Student: The target is an HTH AraC/XylS-type domain-containing protein from Collinsella: MLADLCAALITHLIRSNEPDIASQESVKKDSELVGRIHEYVAQHYREGRLSALADELGYDTSYLSAYIKRETAHTFKQLVNEERMRHAIRMLRNSQEPIYKIAQNVGISNLTQFYRRFHEYAGMTPQEYRTSPLR

The starting binder is an antibody Fv, numbered sequentially along each chain: VH: EVQLVQSGAEVKKPGSSVKVSCKASGGSFKGLFWNWVRQAPGQGLEWMGGIFPAERAANYAQKFQGRVTITADESTSTAYMELSSLRSEDTAVYFCARPDYNDLLVFDIWGQGTMVTVSS VL: QSVLTQPPSASGTPGLRVTISCSGSSSNIGDATVNWYQHLPGTAPKLLIHSDNKRPSGVPDRFSGSKSGTSASLAISGLQSEDEADYYCAAYDDDLDGPVFGGGTKLTVL

Structure prediction before any mutation:
Amino acid sequence: MLADLCAALITHLIRSNEPDIASQESVKKDSELVGRIHEYVAQHYREGRLSALADELGYDTSYLSAYIKRETAHTFKQLVNEERMRHAIRMLRNSQEPIYKIAQNVGISNLTQFYRRFHEYAGMTPQEYRTSPLR
Amino acid sequence: EVQLVQSGAEVKKPGSSVKVSCKASGGSFKGLFWNWVRQAPGQGLEWMGGIFPAERAANYAQKFQGRVTITADESTSTAYMELSSLRSEDTAVYFCARPDYNDLLVFDIWGQGTMVTVSS
Amino acid sequence: QSVLTQPPSASGTPGLRVTISCSGSSSNIGDATVNWYQHLPGTAPKLLIHSDNKRPSGVPDRFSGSKSGTSASLAISGLQSEDEADYYCAAYDDDLDGPVFGGGTKLTVL
């Protein structure tokens, strides 16, 4: 127990990019950083890359990757895929576009990957979702 | 109870093509994703590709791109796999497989296998 | 060479427990569910475990699956002679854009 707590504390300190001179200001900056990450994902879910986000924010890519997983419990890829699925659902309900075009539109060129990600998200295939009654 | 019945064994020469069929029988056709998996002698299982018949869209393992064509005929509930430019290392048992209805990558229903032998 | 690494063989004693490991990466097991197949040569493969730890109808409860991080494990308790077979893990891999099988484990019951 104590060793695990010490290891977690040491890991957190190693991953910090900023001085520990104002811990409450650091917490507020972390809150704003999470918001900027979500905003980037919302705007760039089709083509966004972690390296481009890291560049934009002025962080090392490895650091930002660890930060995102720690703070959101999700990888950058998972956040992007979740946003893609939200858009795919809207297109399935609001259009008659072929499923492969919907996949391409949300940034997923491989149809098998699209079906897998959609099933994880919605609990059913895109075809089943499109034909199910709205409730 | 859905059964997948494959075409019979084939002996082919190097450089030729083979087309294996897989027909669903004994139940309703739910061909959401039809897959082909092979096993060469002394080797493990290897996914080759699959098809979504409703989308008329096939996806192939990178190793087989350009040599494999997977098609489906919904009117006969039959999927096909054609492998061209055959080599001796293509000697294998070829299986078709279908997922559980609600999970596309869980291969719950399998054909009996088709032995393809490539020899001169 | 598969990106999912299994020991090439395993052995167990009737009535005891055996485990078969499957080691992958963040591009497969770390991001996707794991399935397990039993394969008796000369027959079609049979699904044993799907969704990491779920048994389809007709599979005895002495078969169980688990997953931790980028590794998965199949356990067989109360080992029986008919369990002698090849066992494969499988998962989707994001880098290869498709399902991948492990190299397989030949289980011998002594």
């Amino acid at each position: 127990m104590l060793a695990d707590l010490c290891a977690a504390l040491i890991t957190h300190l190693i991953r910090s990019n900023e001085p520990d001179i104002a811990s409450q200001e650091s917490v507020k900056k972390d809150s704003e950083l999470v918001g900027r990450i979500h905003e980037y994902v919302a705007q760039h879910y089709r083509e966004g890359r972690l390296s481009a986000l890291a560049d934009e924010l002025g962080y090392d890519t490895s650091y930002l990757s660890a930060y995102i997983k720690r703070e959101t419990a999700h990888t950058f890829k998972q956040l992007v895929n979740e946003e893609r699925m939200r858009h795919a659902i809207r297109m399935l309900r609001n259009s008659q576009e072929p499923i492969y075009k919907i996949a391409q539109n949300v940034g997923i060129s491989n149809l098998t990957q699209f079906y897998r990600r959609f099933h994880e998200y919605a609990g059913m295939t895109p075809q089943e979702y499109r034909t199910s009654p709205l409730r | 109870e859905v059964q997948l019945v494959q075409s019979g064994a084939e002996v082919k020469k190097p450089g030729s093509s083979v087309k294996v069929s897989c027909k669903a029988s004994g139940g309703s056709f739910k061909g959401l994703f039809w897959n082909w998996v092979r096993q060469a002698p002394g080797q493990g299982l290897e996914w080759m590709g699959g098809i979504f018949p409703a989308e008329r869209a096939a996806n192939y393992a990178q190793k087989f791109q350009g040599r494999v064509t997977i098609t489906a005929d919904e009117s006969t509930s039959t999927a096909y796999m054609e492998l061209s430019s055959l080599r001796s290392e293509d000697t294998a048992v070829y299986f078709c497989a279908r997922p559980d209805y609600n999970d596309l990558l869980v291969f719950d229903i399998w054909g009996q296998g088709t032995m393809v032998t490539v020899s001169s | 060479q598969s990106v999912l690494t299994q020991p090439p063989s395993a052995s167990g004693t009737p009535g005891l427990r055996v485990t078969i490991s499957c080691s992958g990466s963040s591009s497969n097991i770390g991001d996707a569910t794991v399935n397990w197949y039993q394969h008796l040569p000369g027959t079609a493969p049979k699904l044993l475990i799907h969704s990491d730890n779920k048994r389809p109808s007709g599979v005895p409860d002495r078969f169980s699956g688990s997953k931790s991080g980028t590794s998965a494990s199949l356990a067989i308790s109360g080992l029986q002679s008919e369990d002698e077979a090849d066992y494969y893990c499988a998962a989707y891999d994001d880098d290869l854009d498709g399902p991948v099988f492990g190299g397989g484990t030949k289980l011998t019951v002594l």

Where do they meet?

Tutor: At a mostly helical site. Every structure and binding outcome here comes from computation, not measurement. Heavy-chain Phe33, Phe52, Glu55 and Asn59 gather around target Ile99, Leu111, Thr112 and Tyr115, while CDR-H3 reaches target Tyr115, Arg116, His119 and Thr125. Light-chain Tyr92 rests against target Gln113 and Arg116, and light-chain Asp31 and Asp94 form salt bridges within the target's basic patch of Lys77, Arg116 and Arg117.

Student: Does alanine in place of heavy-chain Asn102 make the binder stick better?

Tutor: Yes, predicted binding improves greatly. This CDR-H3 residue gives up its backbone hydrogen bond to target His119 and only brushes His119, Gly123, Thr125 and Glu128. Elsewhere, heavy-chain Glu55 gains a hydrogen bond to the backbone of target Tyr100. A smaller side chain may let the loop settle more comfortably. This candidate becomes the parent sequence.

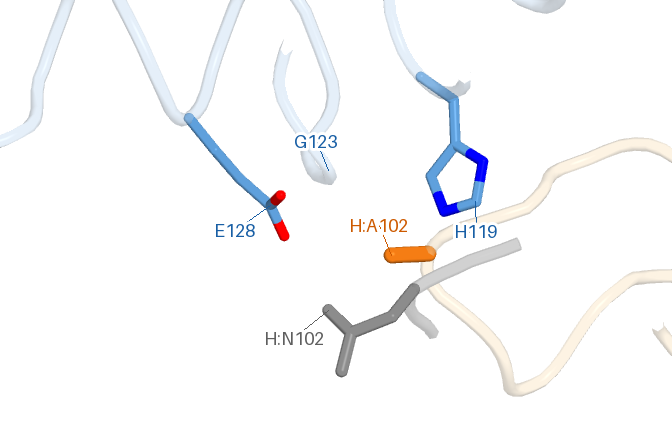
Alanine in place of heavy-chain Asn102 near target His119, Gly123 and Glu128, with the old side chain gray, the new one orange and the target blue. Throughout, dashed lines are the polar contacts of just the one model drawn; the description keeps to bonds found in a majority of the models.

Student: How does phenylalanine in place of heavy-chain Asp103 compare with the parent sequence?

Tutor: It falls far short in predicted affinity. Aspartate lies against target His119, which the ring hardly reaches, and light-chain Asp31 loses its salt bridge to target Lys77. A short acidic group seems to suit the histidine better.

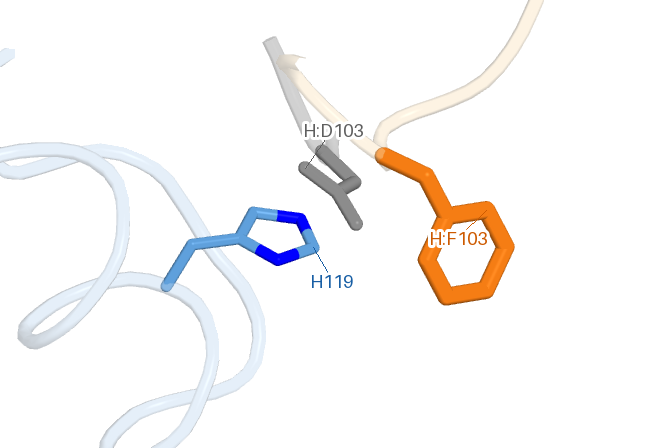
Phenylalanine in place of heavy-chain Asp103, with target His119.

Student: Do glutamate in place of heavy-chain Asp103 and asparagine in place of light-chain Tyr92 strengthen binding?

Tutor: No, modelled binding gets weaker. Glutamate keeps the charge but loses target His119. In CDR-L3, asparagine hydrogen-bonds to target Gln113 and still meets Arg116, but lacks tyrosine's packing against Thr112 and Gln113. Either substitution could be responsible.

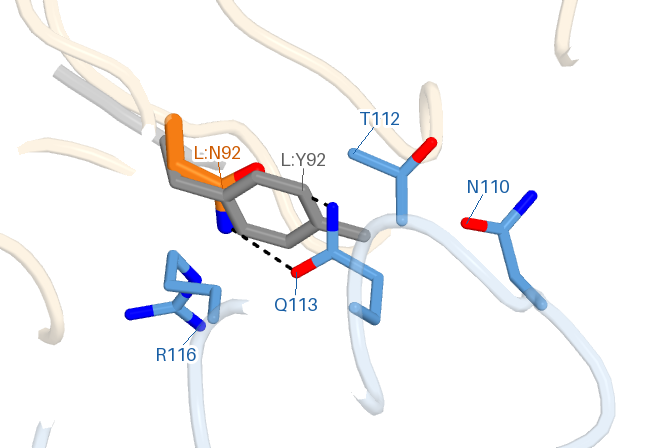
Asparagine in place of light-chain Tyr92, with target Thr112, Gln113 and Arg116.

Student: Assess whether alanine in place of light-chain Ser26, with leucine in place of light-chain Asp97, damages binding.

Tutor: It doesn't; predicted binding is about level. The CDR-L1 serine only grazes target Lys77, so probably little is lost. In CDR-L3, leucine retains the hydrogen bond to target Asn110, which uses the binder's backbone. The parent sequence stays.

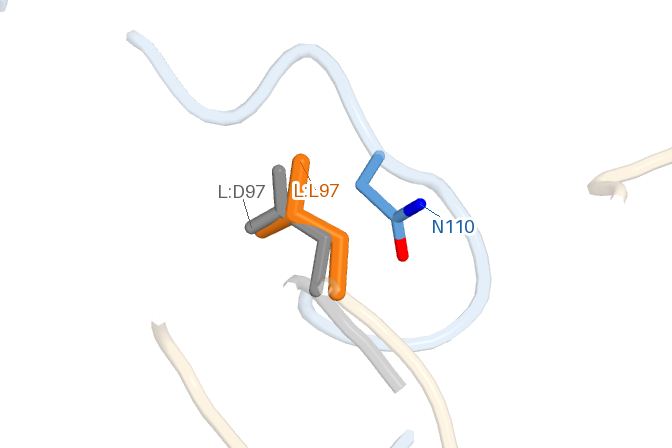
Leucine in place of light-chain Asp97, with target Asn110.

Student: Is threonine in place of heavy-chain Glu55, with glutamate in place of light-chain Ala32, a gain-of-affinity pair?

Tutor: No, it sharply reduces computed affinity. In the parent sequence, Glu55 of CDR-H2 lies against target Ile99 and Leu111 and bonds to the Tyr100 backbone, while light-chain Ala32 skims target Arg116. This candidate cannot be placed reliably, so its contacts offer no explanation.

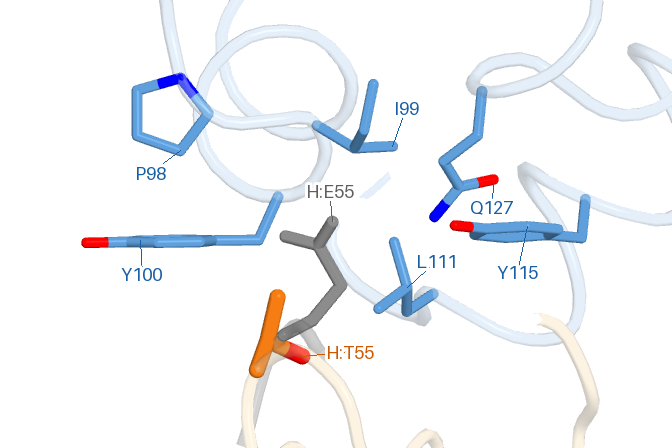
Threonine in place of heavy-chain Glu55, overlaid on the parent's pose, with target Ile99, Tyr100 and Leu111.

Student: Does proline in place of heavy-chain Asn59 give a better grip?

Tutor: No, it makes predicted binding worse. This CDR-H2 asparagine hydrogen-bonds to both the side chain and backbone of target Thr112. Proline has no hydrogen-bond donor and only grazes that threonine, which probably explains the loss.

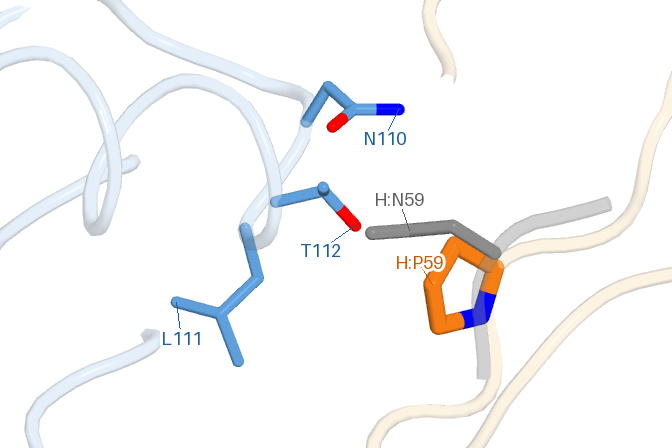
Proline in place of heavy-chain Asn59, with target Asn110, Leu111 and Thr112.

Student: How does threonine in place of heavy-chain Asp103 compare with the parent sequence?

Tutor: Its modelled affinity is far lower. Threonine makes no lasting target contact, and a new backbone bond from heavy-chain Ala102 to target His119 apparently cannot replace aspartate's contact there. Since a small residue also fails, bulk alone seems not to be the problem.

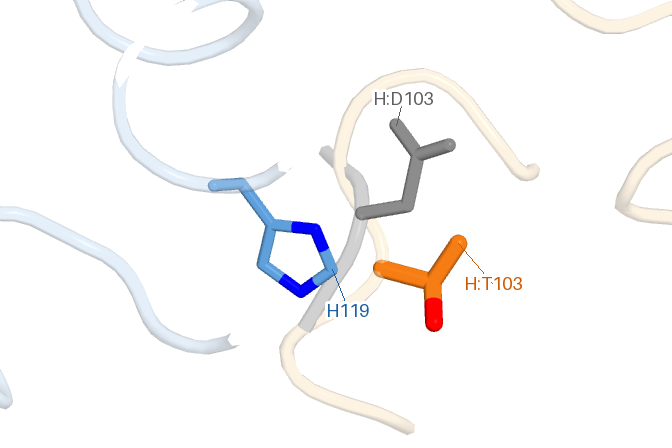
Threonine in place of heavy-chain Asp103, with target His119.

Student: Does glutamine in place of heavy-chain Phe33 strengthen binding?

Tutor: No, binding is expected to weaken. This CDR-H1 position still touches target Thr112 and even adds a hydrogen bond. However, heavy-chain Asn59 loses its bond to that threonine's backbone, and heavy-chain Asp103 leaves target His119. The ring may help hold the surrounding interface in position.

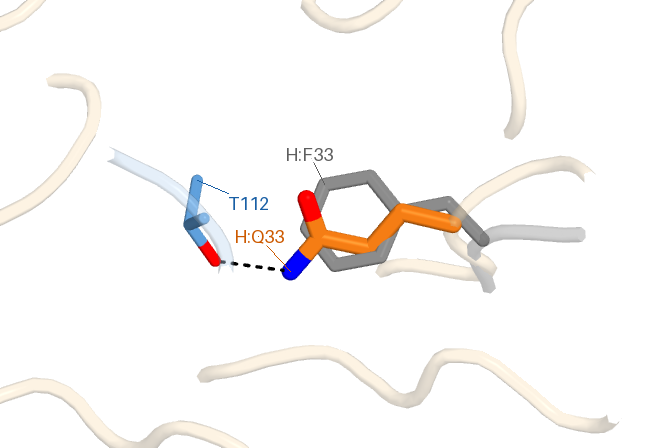
Glutamine in place of heavy-chain Phe33, with target Thr112.

Student: Assess whether threonine in place of heavy-chain Leu105, with tryptophan in place of light-chain Tyr92, damages binding.

Tutor: It does; predicted binding suffers badly. Both positions keep their packing partners, including target Arg116, and tryptophan adds a hydrogen bond to target Gln113. Light-chain Asp31 loses its backbone bond to target Arg116, but the contacts hardly explain so large a drop.

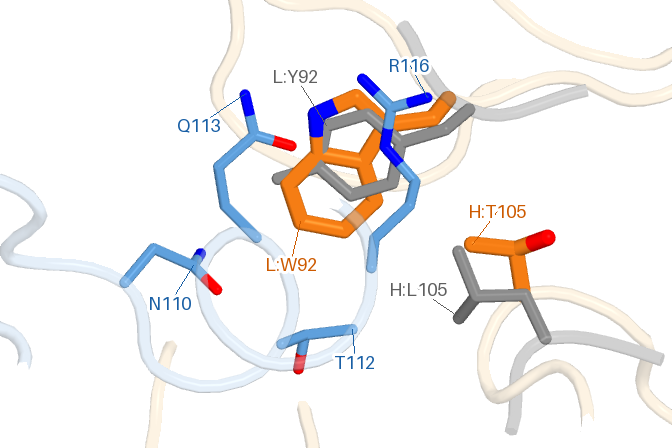
Tryptophan in place of light-chain Tyr92 and threonine in place of heavy-chain Leu105, with target Thr112, Gln113 and Arg116.

Student: Is affinity gained with glutamine in place of heavy-chain Glu55 and lysine in place of light-chain Tyr92?

Tutor: No, computed affinity falls steeply, and no dependable binding arrangement emerges. Lysine would put a positive charge where tyrosine's ring meets target Arg116. Repulsion is plausible, but this candidate cannot separate the substitutions.

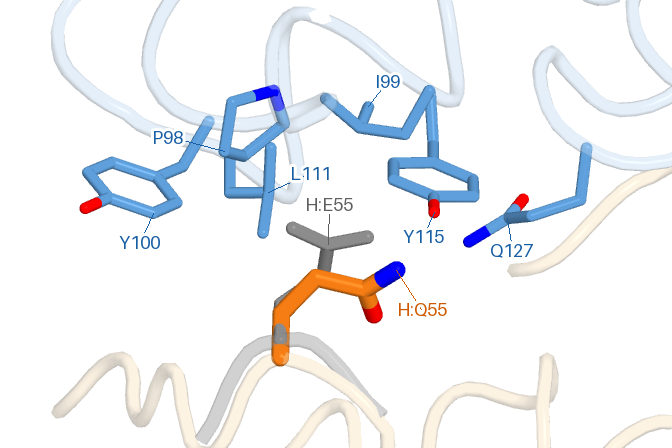
Glutamine in place of heavy-chain Glu55, overlaid on the parent's pose, with target Ile99, Tyr100 and Leu111.

Student: Do alanine in place of heavy-chain Leu32 and leucine in place of heavy-chain Asp103 make the binder stick better?

Tutor: No, predicted binding is much worse. Position 32, in CDR-H1, has no persistent target contact with either residue, while leucine at 103 loses target His119. Given the earlier candidates, removing the aspartate is the likelier cause.

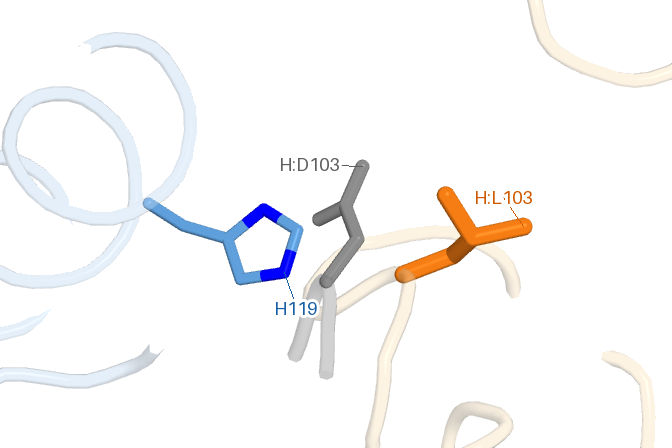
Leucine in place of heavy-chain Asp103, with target His119.

Student: How does alanine in place of heavy-chain Leu32, with serine in place of heavy-chain Ala102, compare with the parent sequence?

Tutor: It outperforms the parent in modelled affinity. Position 32 still makes no stable contact. Serine keeps alanine's light touches around target His119 and also brushes Met124. A small polar residue may suit this spot, though neither substitution is tested alone. Both enter the parent sequence.

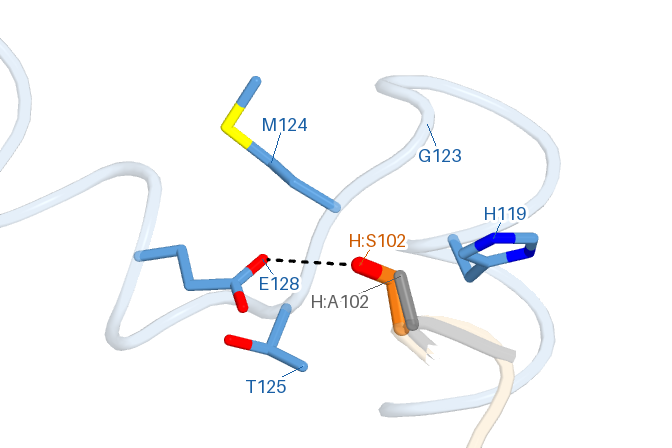
Serine in place of heavy-chain Ala102, with target His119, Gly123, Met124, Thr125 and Glu128.

Student: Do glutamine in place of heavy-chain Glu55 and valine in place of heavy-chain Ala57 strengthen binding?

Tutor: Yes, they strengthen predicted binding. Glutamine preserves glutamate's hydrogen bonds to the backbone of target Ile99 and Tyr100, and adds packing against Tyr100. Where alanine scarcely reaches target Leu111, valine sits against both Leu111 and Tyr100. Heavy-chain Ser102 also settles against target Met124. Fuller coverage of the hydrophobic patch by CDR-H2 probably helps, and the pair joins the parent sequence.

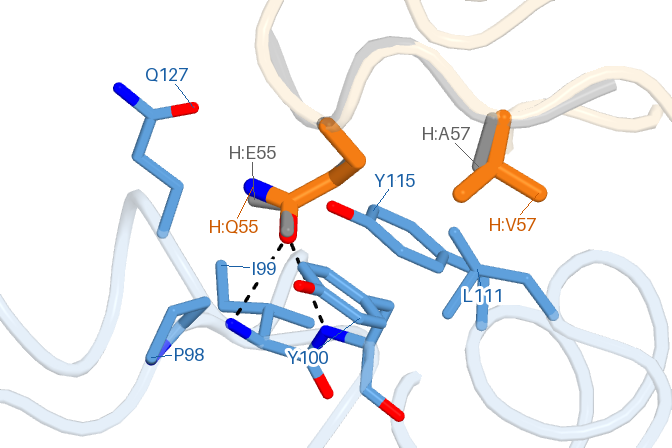
Glutamine in place of heavy-chain Glu55 and valine in place of heavy-chain Ala57, with target Ile99, Tyr100 and Leu111.

Student: Assess whether glutamate in place of heavy-chain Tyr101 damages binding.

Tutor: It doesn't; computed binding is roughly stable. Although this position is in CDR-H3, neither side chain consistently engages the target, which may explain the tolerance. The parent sequence keeps tyrosine.

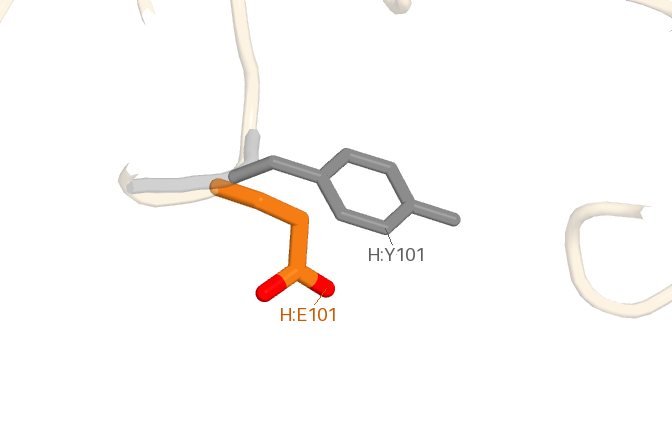
Glutamate in place of heavy-chain Tyr101, with no target residue near enough to draw.

Student: Is leucine in place of heavy-chain Asp103, with glutamine in place of light-chain Asp94, a gain-of-affinity pair?

Tutor: No, it greatly reduces predicted affinity, and the candidate's placement is uncertain. In the parent sequence, light-chain Asp94 forms salt bridges with target Lys77, Arg116 and Arg117, which neutral glutamine cannot do. That may compound the loss of the aspartate beside target His119.

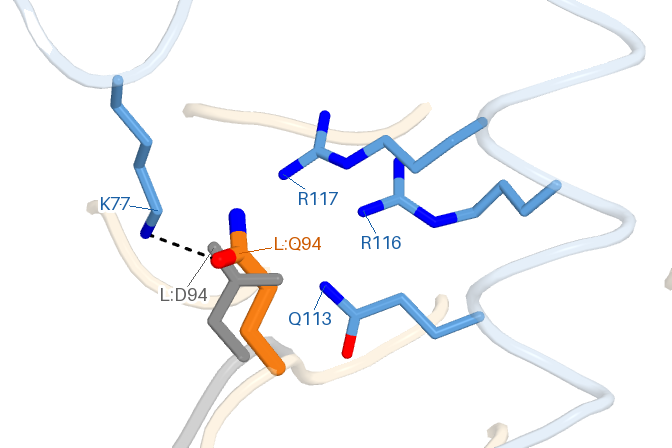
Glutamine in place of light-chain Asp94, with target Lys77, Gln113, Arg116 and Arg117.

Student: Do histidine in place of heavy-chain Phe52 and histidine in place of light-chain Tyr92 improve the grip?

Tutor: No, modelled binding is far worse, with no trustworthy structure to inspect. The parent's phenylalanine covers target Leu111, Thr112 and Tyr115, and its tyrosine covers target Thr112, Gln113 and Arg116. Smaller, more polar rings may fill these places poorly.

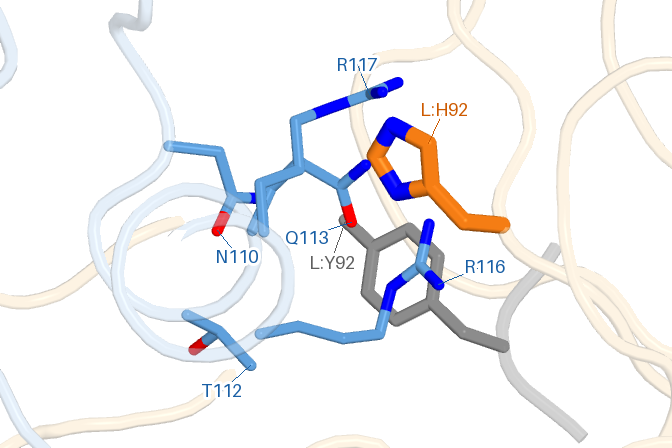
Histidine in place of light-chain Tyr92, with target Thr112, Gln113 and Arg116.

Student: Which candidate is best overall?

Tutor: The one carrying heavy-chain Ala32, Gln55, Val57 and Ser102, with the light chain unchanged. Its predicted binding is far better than the starting binder's, and its interface is modelled with confidence. Its sequence is: VH: EVQLVQSGAEVKKPGSSVKVSCKASGGSFKGAFWNWVRQAPGQGLEWMGGIFPAQRVANYAQKFQGRVTITADESTSTAYMELSSLRSEDTAVYFCARPDYSDLLVFDIWGQGTMVTVSS VL: QSVLTQPPSASGTPGLRVTISCSGSSSNIGDATVNWYQHLPGTAPKLLIHSDNKRPSGVPDRFSGSKSGTSASLAISGLQSEDEADYYCAAYDDDLDGPVFGGGTKLTVL

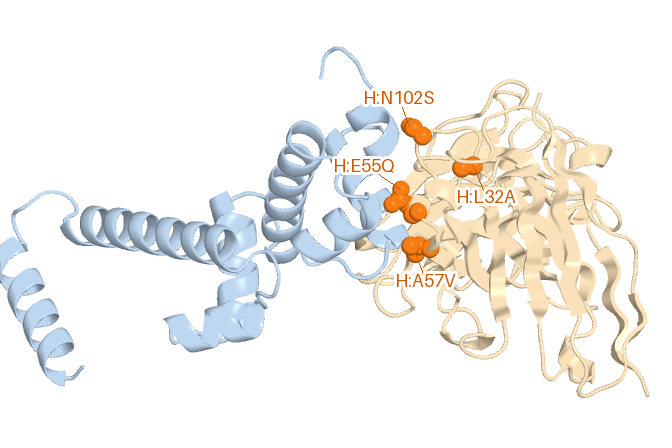
The whole final complex, with the target pale blue, the binder pale orange and side chains that differ from the start as orange spheres.

Student: What does this target want from a binder?

Tutor: Around target Ile99, Tyr100 and Leu111, the predictions favor heavy-chain Gln55 with Val57, combining hydrogen bonds to the target's backbone with hydrophobic packing. Around target Thr112, they favor keeping aromatic heavy-chain Phe33 and Phe52 and hydrogen-bonding Asn59.

Beside target His119, they favor heavy-chain Asp103 and a small residue at 102. In the final model, that serine hydrogen-bonds to target His119 and the Gly123 backbone. Heavy-chain Leu104 adds nonpolar contact with target Tyr115 and Thr125. The basic patch is met by acidic light-chain Asp31 and Asp94, with light-chain Tyr92 and heavy-chain Leu105 against target Arg116.

The predictions argue against replacing heavy-chain Asp103, putting proline at heavy-chain 59, or trading the heavy-chain Phe33 ring for a hydrogen bond. Every candidate replacing light-chain Tyr92 also fares worse, though always alongside another substitution, so keeping it is the cautious choice.